# Interface changes in an antibody Fv modeled against sporulation protein YabP

The target was the sporulation protein YabP from Eubacteriales, possibly represented here by a single domain.

Target sequence: MVDPKITNEAKASHNLILNNRKKADMTGVTDVDNFNEDYILLHTELGYMEIRGSSLRIVKLDVENKKLSVEGEIAAIIYDDKSAKKATKGFWGK

The binder was an antibody Fv with heavy (HC) and light (LC) chains.

Starting design: VH: EVQLLESGGGLVQPGGSLRLSCAASGFTFSNSQMSWVRQAPGKGLELVSDIGFKALKYATYYSDSVKDRFTISRDDSKNTLYLQMNSLRAEDTAVYYCTVYVRSSFDYWGQGTLVTVSS VL: DIQLTQSPSSLSASVGDRVTITCRASQSISYLGSSFLHWYQQKPGKAPKLLIYRASSLQSGVPSRFSGSGSGTDFTLTISSLQPEDFATYYCQHYRVFSSTFGGGTKVEIK

The two are predicted to dock like this:
Amino acid sequence: MVDPKITNEAKASHNLILNNRKKADMTGVTDVDNFNEDYILLHTELGYMEIRGSSLRIVKLDVENKKLSVEGEIAAIIYDDKSAKKATKGFWGK
Amino acid sequence: EVQLLESGGGLVQPGGSLRLSCAASGFTFSNSQMSWVRQAPGKGLELVSDIGFKALKYATYYSDSVKDRFTISRDDSKNTLYLQMNSLRAEDTAVYYCTVYVRSSFDYWGQGTLVTVSS
Amino acid sequence: DIQLTQSPSSLSASVGDRVTITCRASQSISYLGSSFLHWYQQKPGKAPKLLIYRASSLQSGVPSRFSGSGSGTDFTLTISSLQPEDFATYYCQHYRVFSSTFGGGTKVEIK
Repeated sequence: MVDPKITNEAKASHNLILNNRKKADMTGVTDVDNFNEDYILLHTELGYMEIRGSSLRIVKLDVENKKLSVEGEIAAIIYDDKSAKKATKGFWGK
Repeated sequence: EVQLLESGGGLVQPGGSLRLSCAASGFTFSNSQMSWVRQAPGKGLELVSDIGFKALKYATYYSDSVKDRFTISRDDSKNTLYLQMNSLRAEDTAVYYCTVYVRSSFDYWGQGTLVTVSS
Repeated sequence: DIQLTQSPSSLSASVGDRVTITCRASQSISYLGSSFLHWYQQKPGKAPKLLIYRASSLQSGVPSRFSGSGSGTDFTLTISSLQPEDFATYYCQHYRVFSSTFGGGTKVEIK
């Protein structure tokens, strides 16, 4: 069970499951900011996060339930502790 | 080798319609986000519309200047991107480029197709 | 929404000159050390060509006299020794998925 802060936060809704560093399944994803095969930038309920690796691709997005699945060779998962504000409301300003 | 080839431009009267096509090859089209960017004569670049792939539920974006008049679509079986343009205005006169999003940027562009909206 | 201001809007230069073009964003476009600012070259009658992606990464096939730098809100494209084929218009761009802003362009002309 992966909680990025390993804390019991009230109404925290971001979870990540990393399987063999080849698949990441996430909840609480509120936007997909940028992506390519080496780099994916997401906004989550806990702020911006970055996935770095190779052969990365988004394989499933569920906007209604705020879920995202990424496959590839995952090398790093990095959160922005200073929680930049999202540039727009909701997924892709919608 | 990535190739993007636009077609369907031409001269049309205000209020008319055109459909642009972009034939794509040299990459996995069905996994790629695609875009239309336009450039009015002597002016800068403007994003017109984006369309995601299946994993993104084919989500679309339209700039305010074309929203409700233009429709982006794709046919993954034909590796073809489309732009249906309705209710055309003089302000829509531009070269329309097909482009593909790769390294957080628009890495490859077609040669463009000219749309002229004039009486 | 993010605005990009390029300066200058045009410049005249000679072959061999060092040319510097700036792009300023209305707010930071850098996240976790990555900057989502790209540079394109466009010659008359041609499609734009990607030169620099993510502020400083050189696109394959682009000559090494082109370089990009900057972070946060202030970005620079530098041509270290201008060549005849570099007379063109240069655009900066910030792109996030389904949201794009281009700078107004900088025309580089023969002096």

The site lay mostly on strands. It comprised a stretch from D31 to N36, nearby side chains including Y39, L41, Y48, E50, I58, L61 and D80, and the loop residues W92 and K94. Numbering is sequential along each chain. Binder residues carry an HC or LC prefix, and unprefixed residues belong to the target. All structures and binding outcomes were predictions from modeled interfaces, not measurements.

## 1. LC F98Y

Engineered into the starting design, LC F98Y was predicted to loosen binding sharply. LC F98, in CDR-L3, had rested against W92, and the variant could not be placed reliably on the target. Tyrosine adds only a hydroxyl, which suggested that this spot lacked either room or a hydrogen-bonding partner for it. The change was dropped.

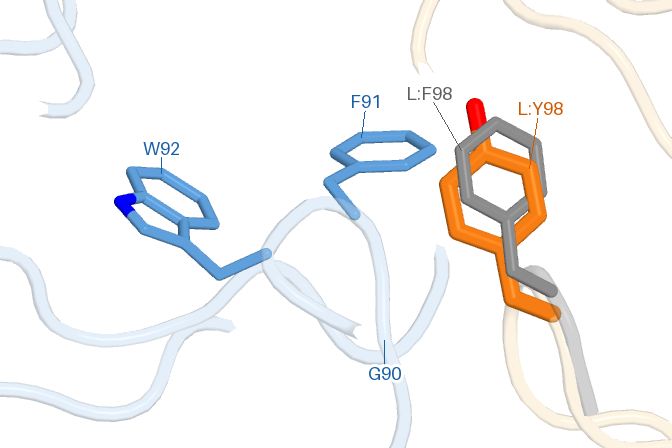
LC F98Y near target G90, F91 and W92, with the old side chain gray, the new one orange and target residues blue. Here and below, any dashes link polar atoms that lie close in one sampled model; the text follows the consensus of the predictions, so the two can differ.

## 2. HC S104V

HC S104V was expected to leave binding much as it was. The CDR-H3 serine had touched N34 and hydrogen-bonded to N36, whereas valine made no stable contact, and HC Y101 lost its bond to N34. HC R103 may have compensated, gaining a backbone hydrogen bond to N36 and a salt bridge to D38. The starting design was retained.

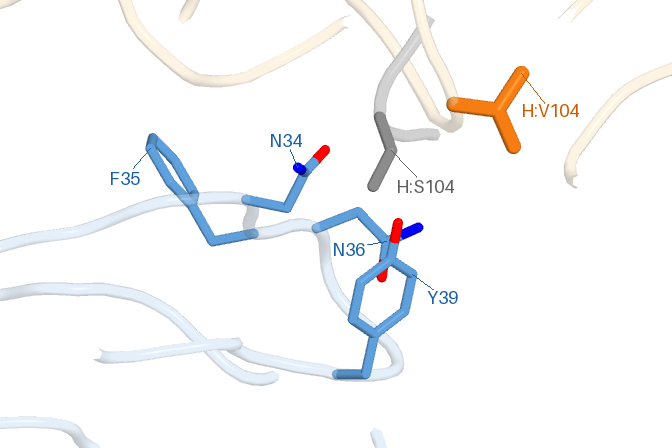
HC S104V with target N34, F35, N36 and Y39.

## 3. LC Y95P and LC V97L

LC Y95P and LC V97L were modeled together and appeared to impair binding. In CDR-L3, proline only grazed the target, as tyrosine had. Leucine kept the backbone hydrogen bond to D33 but packed against V32 instead of D33. Meanwhile, HC L56 left F35, I58 and W92 for L61. That loss of hydrophobic contact may have mattered, but neither change could be singled out, and both were dropped.

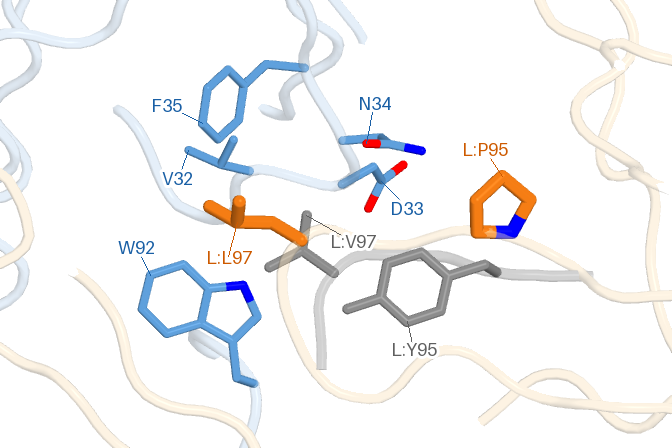
LC Y95P and LC V97L with target V32, D33, N34, F35 and W92.

## 4. LC F36Y

If LC F36Y were made, binding would probably be unaffected. The CDR-L1 ring stayed against N34, Y39 and L41, and its new hydroxyl hydrogen-bonded to E50. That bond may have done little more than repay the cost of displacing water. The change was not kept.

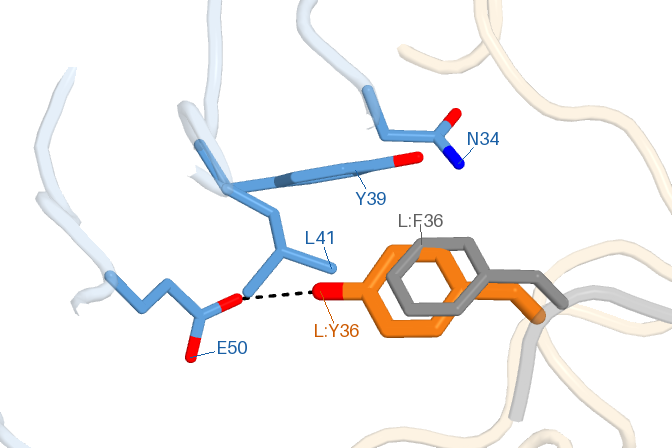
LC F36Y with target N34, Y39, L41 and E50.

## 5. LC Y31N

Introduced into the starting design, LC Y31N was predicted to preserve binding. Asparagine met L41 and Y48, as the CDR-L1 tyrosine had, so an aromatic ring seemed unnecessary there. LC S34 gained a hydrogen bond to Y39, while HC L56 lost contact with W92. The starting design stood.

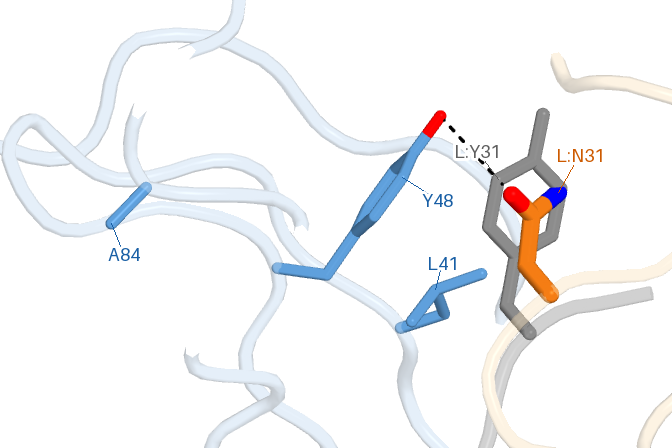
LC Y31N with target L41, Y48 and A84.

## 6. HC Y101I and LC V97Y

HC Y101I with LC V97Y was expected to weaken binding greatly. HC Y101, in CDR-H3, had packed against F35 and hydrogen-bonded to N34 and the F35 backbone. LC V97 had nestled among D33, F35 and W92. The variant had no dependable binding arrangement. Removing the HC hydroxyl, crowding the LC site with a ring, or both could have been responsible. The pair was discarded.

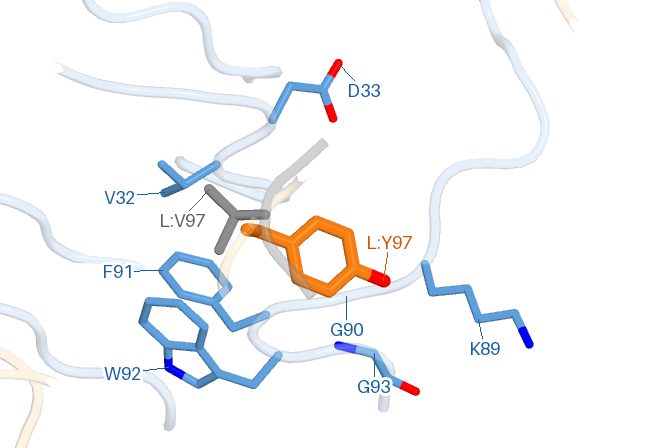
LC V97Y with target V32, D33 and K89 through G93.

## 7. LC S34M

The change modeled here was LC S34M, and it appeared to leave binding unaffected. Methionine kept the CDR-L1 serine's contact with Y39 and extended to E50, while LC R54 also reached Y39. A flexible, nonpolar side chain beside a carboxylate probably offered little. The change was not kept.

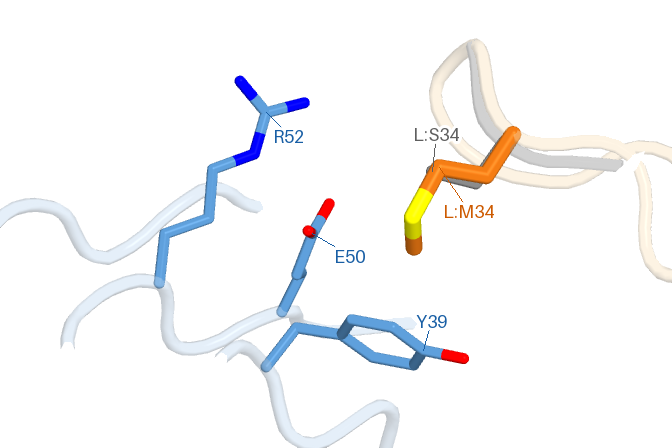
LC S34M with target Y39, E50 and R52.

## 8. HC F53W and LC Y31Q

If HC F53W and LC Y31Q were made, binding would probably stay about the same. The larger CDR-H2 ring kept F35 and added I58, and glutamine kept L41 and Y48 while hydrogen-bonding to D80. However, HC L56 again exchanged F35, I58 and W92 for L61, possibly offsetting these gains. Neither change was adopted.

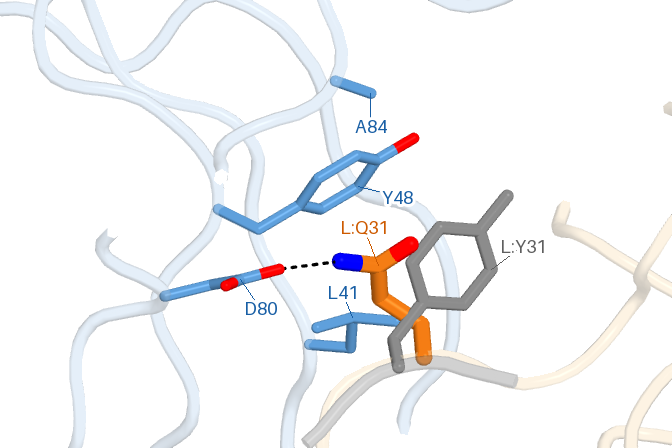
LC Y31Q with target L41, Y48, D80 and A84.

## 9. HC S104V and LC Y31V

Engineered into the starting design, HC S104V and LC Y31V were predicted to tighten binding. LC V31 took over the packing against L41 and Y48, while HC V104 only brushed Y39. As in trial 2, HC R103 engaged N36 and D38 and HC Y101 released N34. HC A55 also lost its backbone bond to L61.

Because HC S104V alone had been neutral, the gain pointed to LC Y31V, at least in this pairing. A compact, nonpolar side chain may have suited L41 and Y48 better than tyrosine or an amide. This variant became the best design so far.

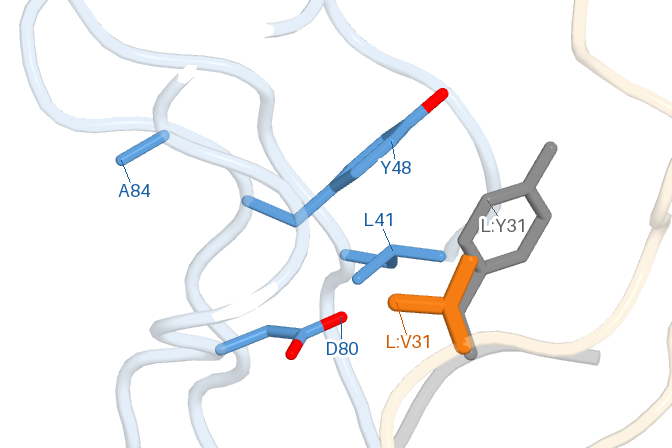
LC Y31V with target L41, Y48, D80 and A84.

## 10. HC A55I and LC R96H

HC A55I with LC R96H was expected to weaken binding severely. Isoleucine in CDR-H2 kept I58 and added V59. Histidine in CDR-L3 touched D33 and T88 but lost the arginine's salt bridge to D33. Being shorter and mostly uncharged, it was plausibly a poor partner for this acidic patch, although the two changes were not separated. Both were dropped.

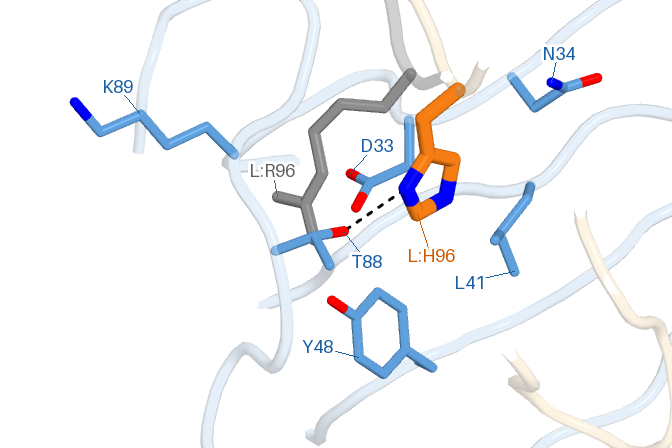
LC R96H with target D33, N34, L41, Y48, T88 and K89.

## 11. LC R96S and LC F98Y

LC R96S and LC F98Y were modeled together and appeared to impair binding greatly. No reliable complex emerged. Serine removed the charge facing D33, and tyrosine altered the ring that had met W92. LC F98Y alone had been similarly disruptive in trial 1, so the cost of the serine remained unknown. The pair was discarded.

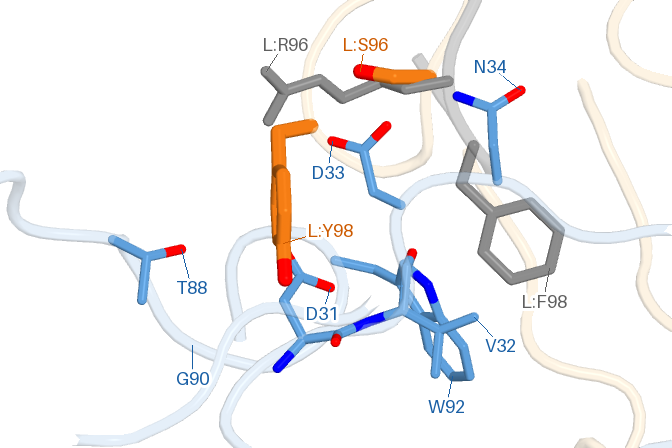
LC R96S and LC F98Y, laid onto the earlier design's pose, with target D31 through N34, T88, G90 and W92.

## 12. HC A55M and LC F36S

If HC A55M and LC F36S were made, binding would probably be compromised. Methionine added V59 to the alanine's contact with I58. Serine hydrogen-bonded to N34 but gave up the ring's packing against N34, Y39 and L41, and LC R54 also left Y39. The missing ring was a plausible cause, though it was not tested alone. Neither change was kept.

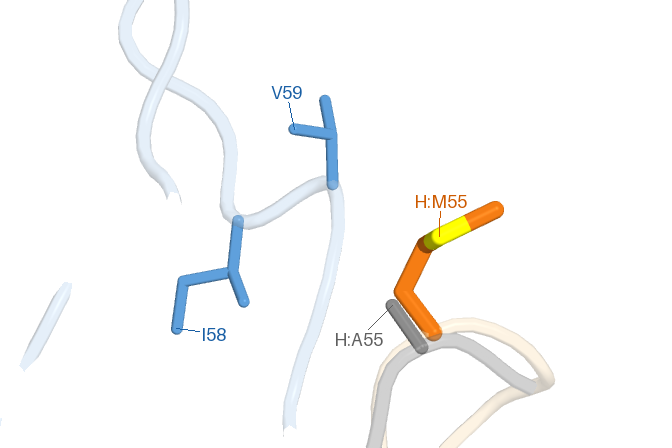
HC A55M with target I58 and V59.

## 13. LC L32K and LC V97L

Engineered into the best design so far, LC L32K and LC V97L were predicted to loosen binding substantially. Lysine in CDR-L1 kept D80, lost E50 and formed a salt bridge with neither. As in trial 3, LC L97 no longer packed against D33, and HC L56 lost W92. The repetition hinted that leucine disturbed the packing around W92, but it had a companion change both times. The pair was dropped.

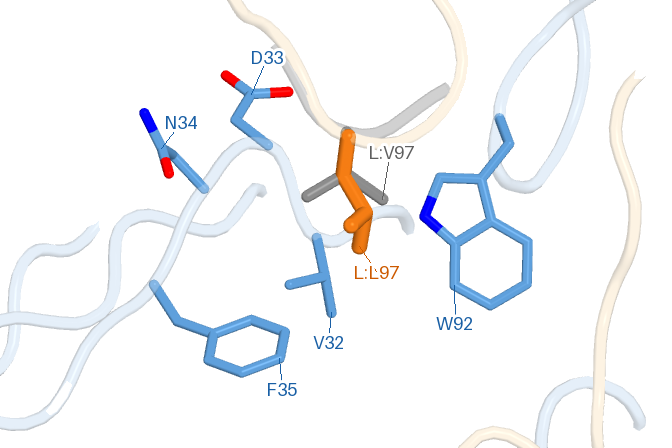
LC V97L with target V32, D33, N34, F35 and W92.

## 14. HC F53R and LC F36L

HC F53R with LC F36L was expected to weaken binding drastically. The variant lacked a trustworthy placement on the target. It removed two aromatic rings, one against F35 and the other against N34, Y39 and L41. A charge beside F35, reduced coverage of Y39 and L41, or both may have been to blame. Both changes were discarded.

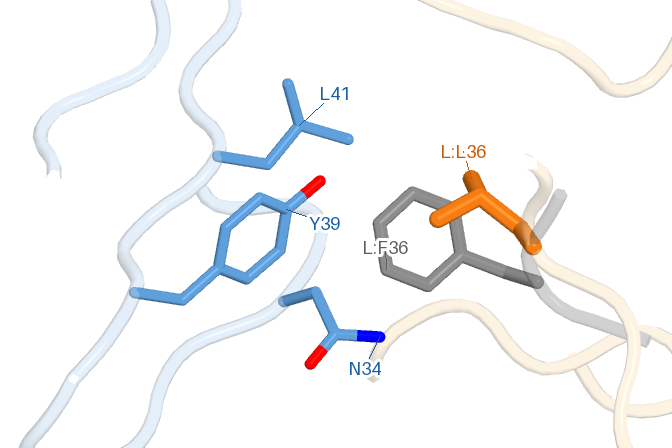
LC F36L with target N34, Y39 and L41.

## 15. HC A59V and LC L32Y

HC A59V and LC L32Y were modeled next and appeared to impair binding markedly. Valine in CDR-H2 still met W92, while tyrosine kept D80 and traded E50 for I78. LC V97 shifted from V32 to N34, and HC A55 and HC L56 gained contacts with L61. These modest differences did not explain so large a loss. The pair was not kept.

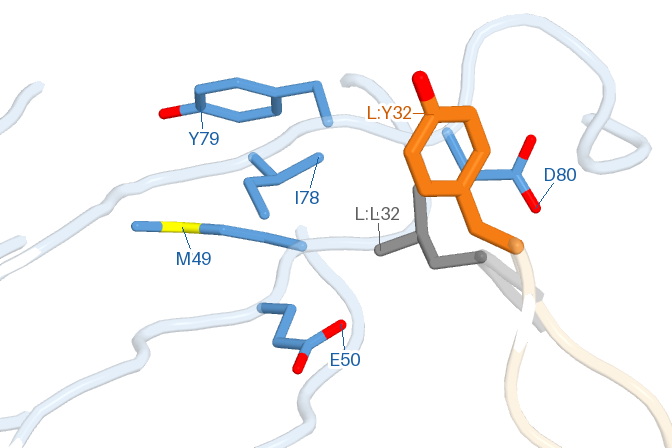
LC L32Y with target M49, E50, I78, Y79 and D80.

## 16. LC F98L

If LC F98L were made, binding would probably be improved. Leucine maintained the contact with W92. HC K57 gained packing against L61 and LC V97 against N34, while LC Y95 lost its packing there. Together with trial 1, this suggested that a smaller, wholly nonpolar side chain let CDR-L3 settle more comfortably beside W92. The variant became the best design so far.

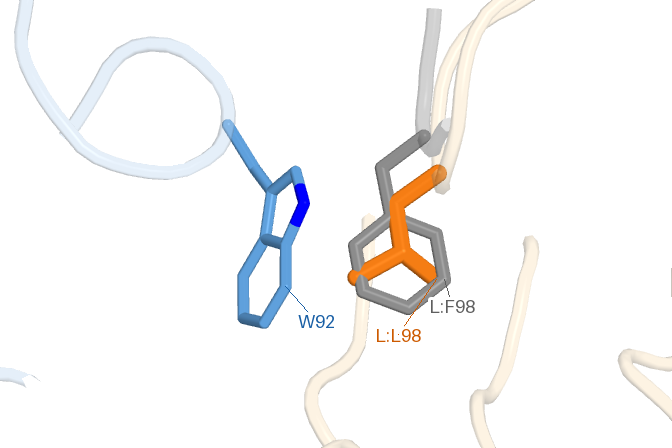
LC F98L with target W92.

## 17. LC Y95H

Introduced into the best design so far, LC Y95H was predicted to loosen binding. The backbone hydrogen bond to N34 persisted, but HC Q33 lost F35 and HC K57 lost L61. The local contacts did not explain the decline, so tyrosine may have helped indirectly by supporting the binding loops. The change was dropped.

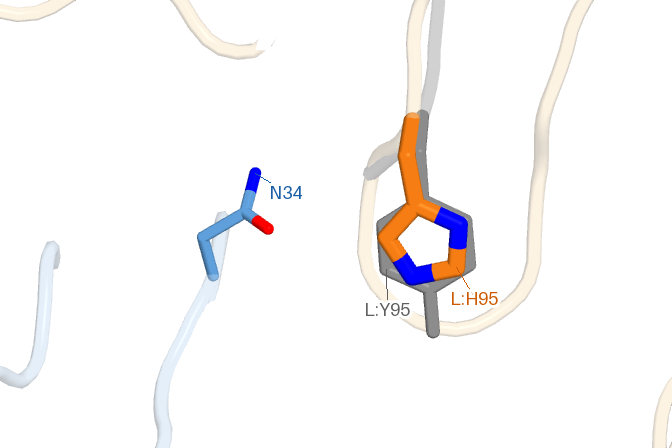
LC Y95H with target N34.

## 18. HC A59K and HC R103H

HC A59K with HC R103H was expected to weaken binding. Lysine gave up the alanine's contact with W92 and found no lasting replacement. Histidine kept the backbone bond to N36 and added packing and a hydrogen bond with E37, while HC Q33 lost F35. The lost contacts with two aromatic residues may have outweighed the polar gain. Neither change was adopted.

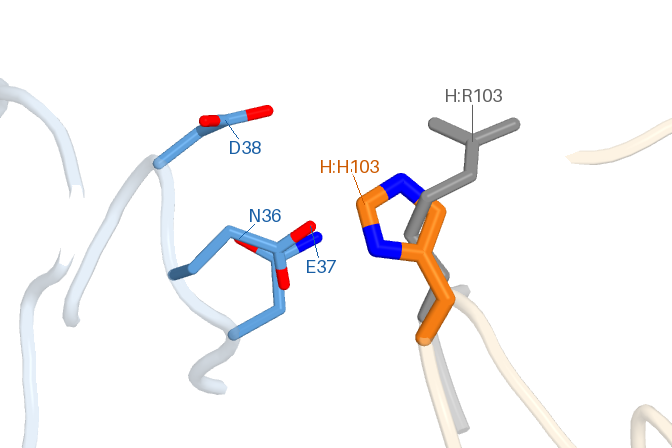
HC R103H with target N36, E37 and D38.

## The best design overall

The variant from trial 16 was best, carrying HC S104V, LC Y31V and LC F98L. Its interface was modeled with confidence, and its predicted binding was far stronger than that of the starting design.

Final design: VH: EVQLLESGGGLVQPGGSLRLSCAASGFTFSNSQMSWVRQAPGKGLELVSDIGFKALKYATYYSDSVKDRFTISRDDSKNTLYLQMNSLRAEDTAVYYCTVYVRVSFDYWGQGTLVTVSS VL: DIQLTQSPSSLSASVGDRVTITCRASQSISVLGSSFLHWYQQKPGKAPKLLIYRASSLQSGVPSRFSGSGSGTDFTLTISSLQPEDFATYYCQHYRVLSSTFGGGTKVEIK

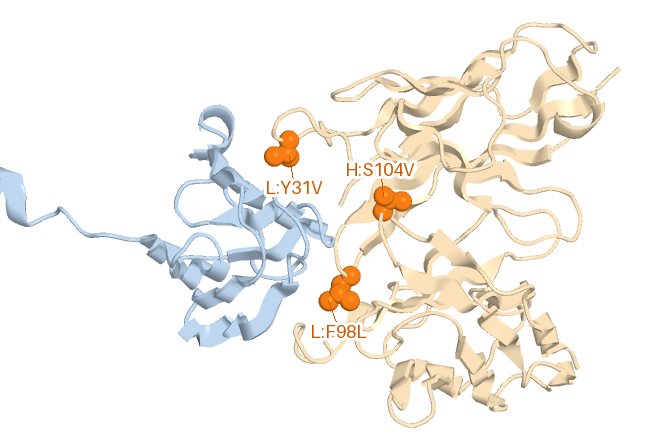
The final complex, with the target pale blue, the binder pale orange and side chains that differ from the start as orange spheres.

## What the predictions favored against YabP

The predictions favored nonpolar packing around F35 and W92. HC Q33, HC F53, HC L56 and LC V97 covered F35, while HC L56, HC A59, LC V97 and LC L98 met W92. Leucine was preferred at LC 98, where tyrosine was the clearest substitution to avoid. Backbone hydrogen bonds from LC V97 to D33, LC Y95 to N34 and HC R103 to N36 anchored the central stretch, along with the bond from HC Y101 to the F35 backbone.

The acidic D31 and D33 were matched by arginine at LC 96. The surface formed by Y39, L41 and Y48 favored a compact valine at LC 31, tested alongside HC V104, and an aromatic ring at LC 36. LC Y95 was best retained.

Variants that enlarged HC A55, HC A59 or LC V97, or replaced LC L32, LC R96 or the LC 36 ring, all had weaker predicted binding. Each carried two changes, so these cautions remained tentative. Added hydrogen bonds to E50, D80 or E37 came with no net predicted benefit, whereas both improvements involved replacing a large aromatic side chain with a smaller aliphatic one that kept the same target partners.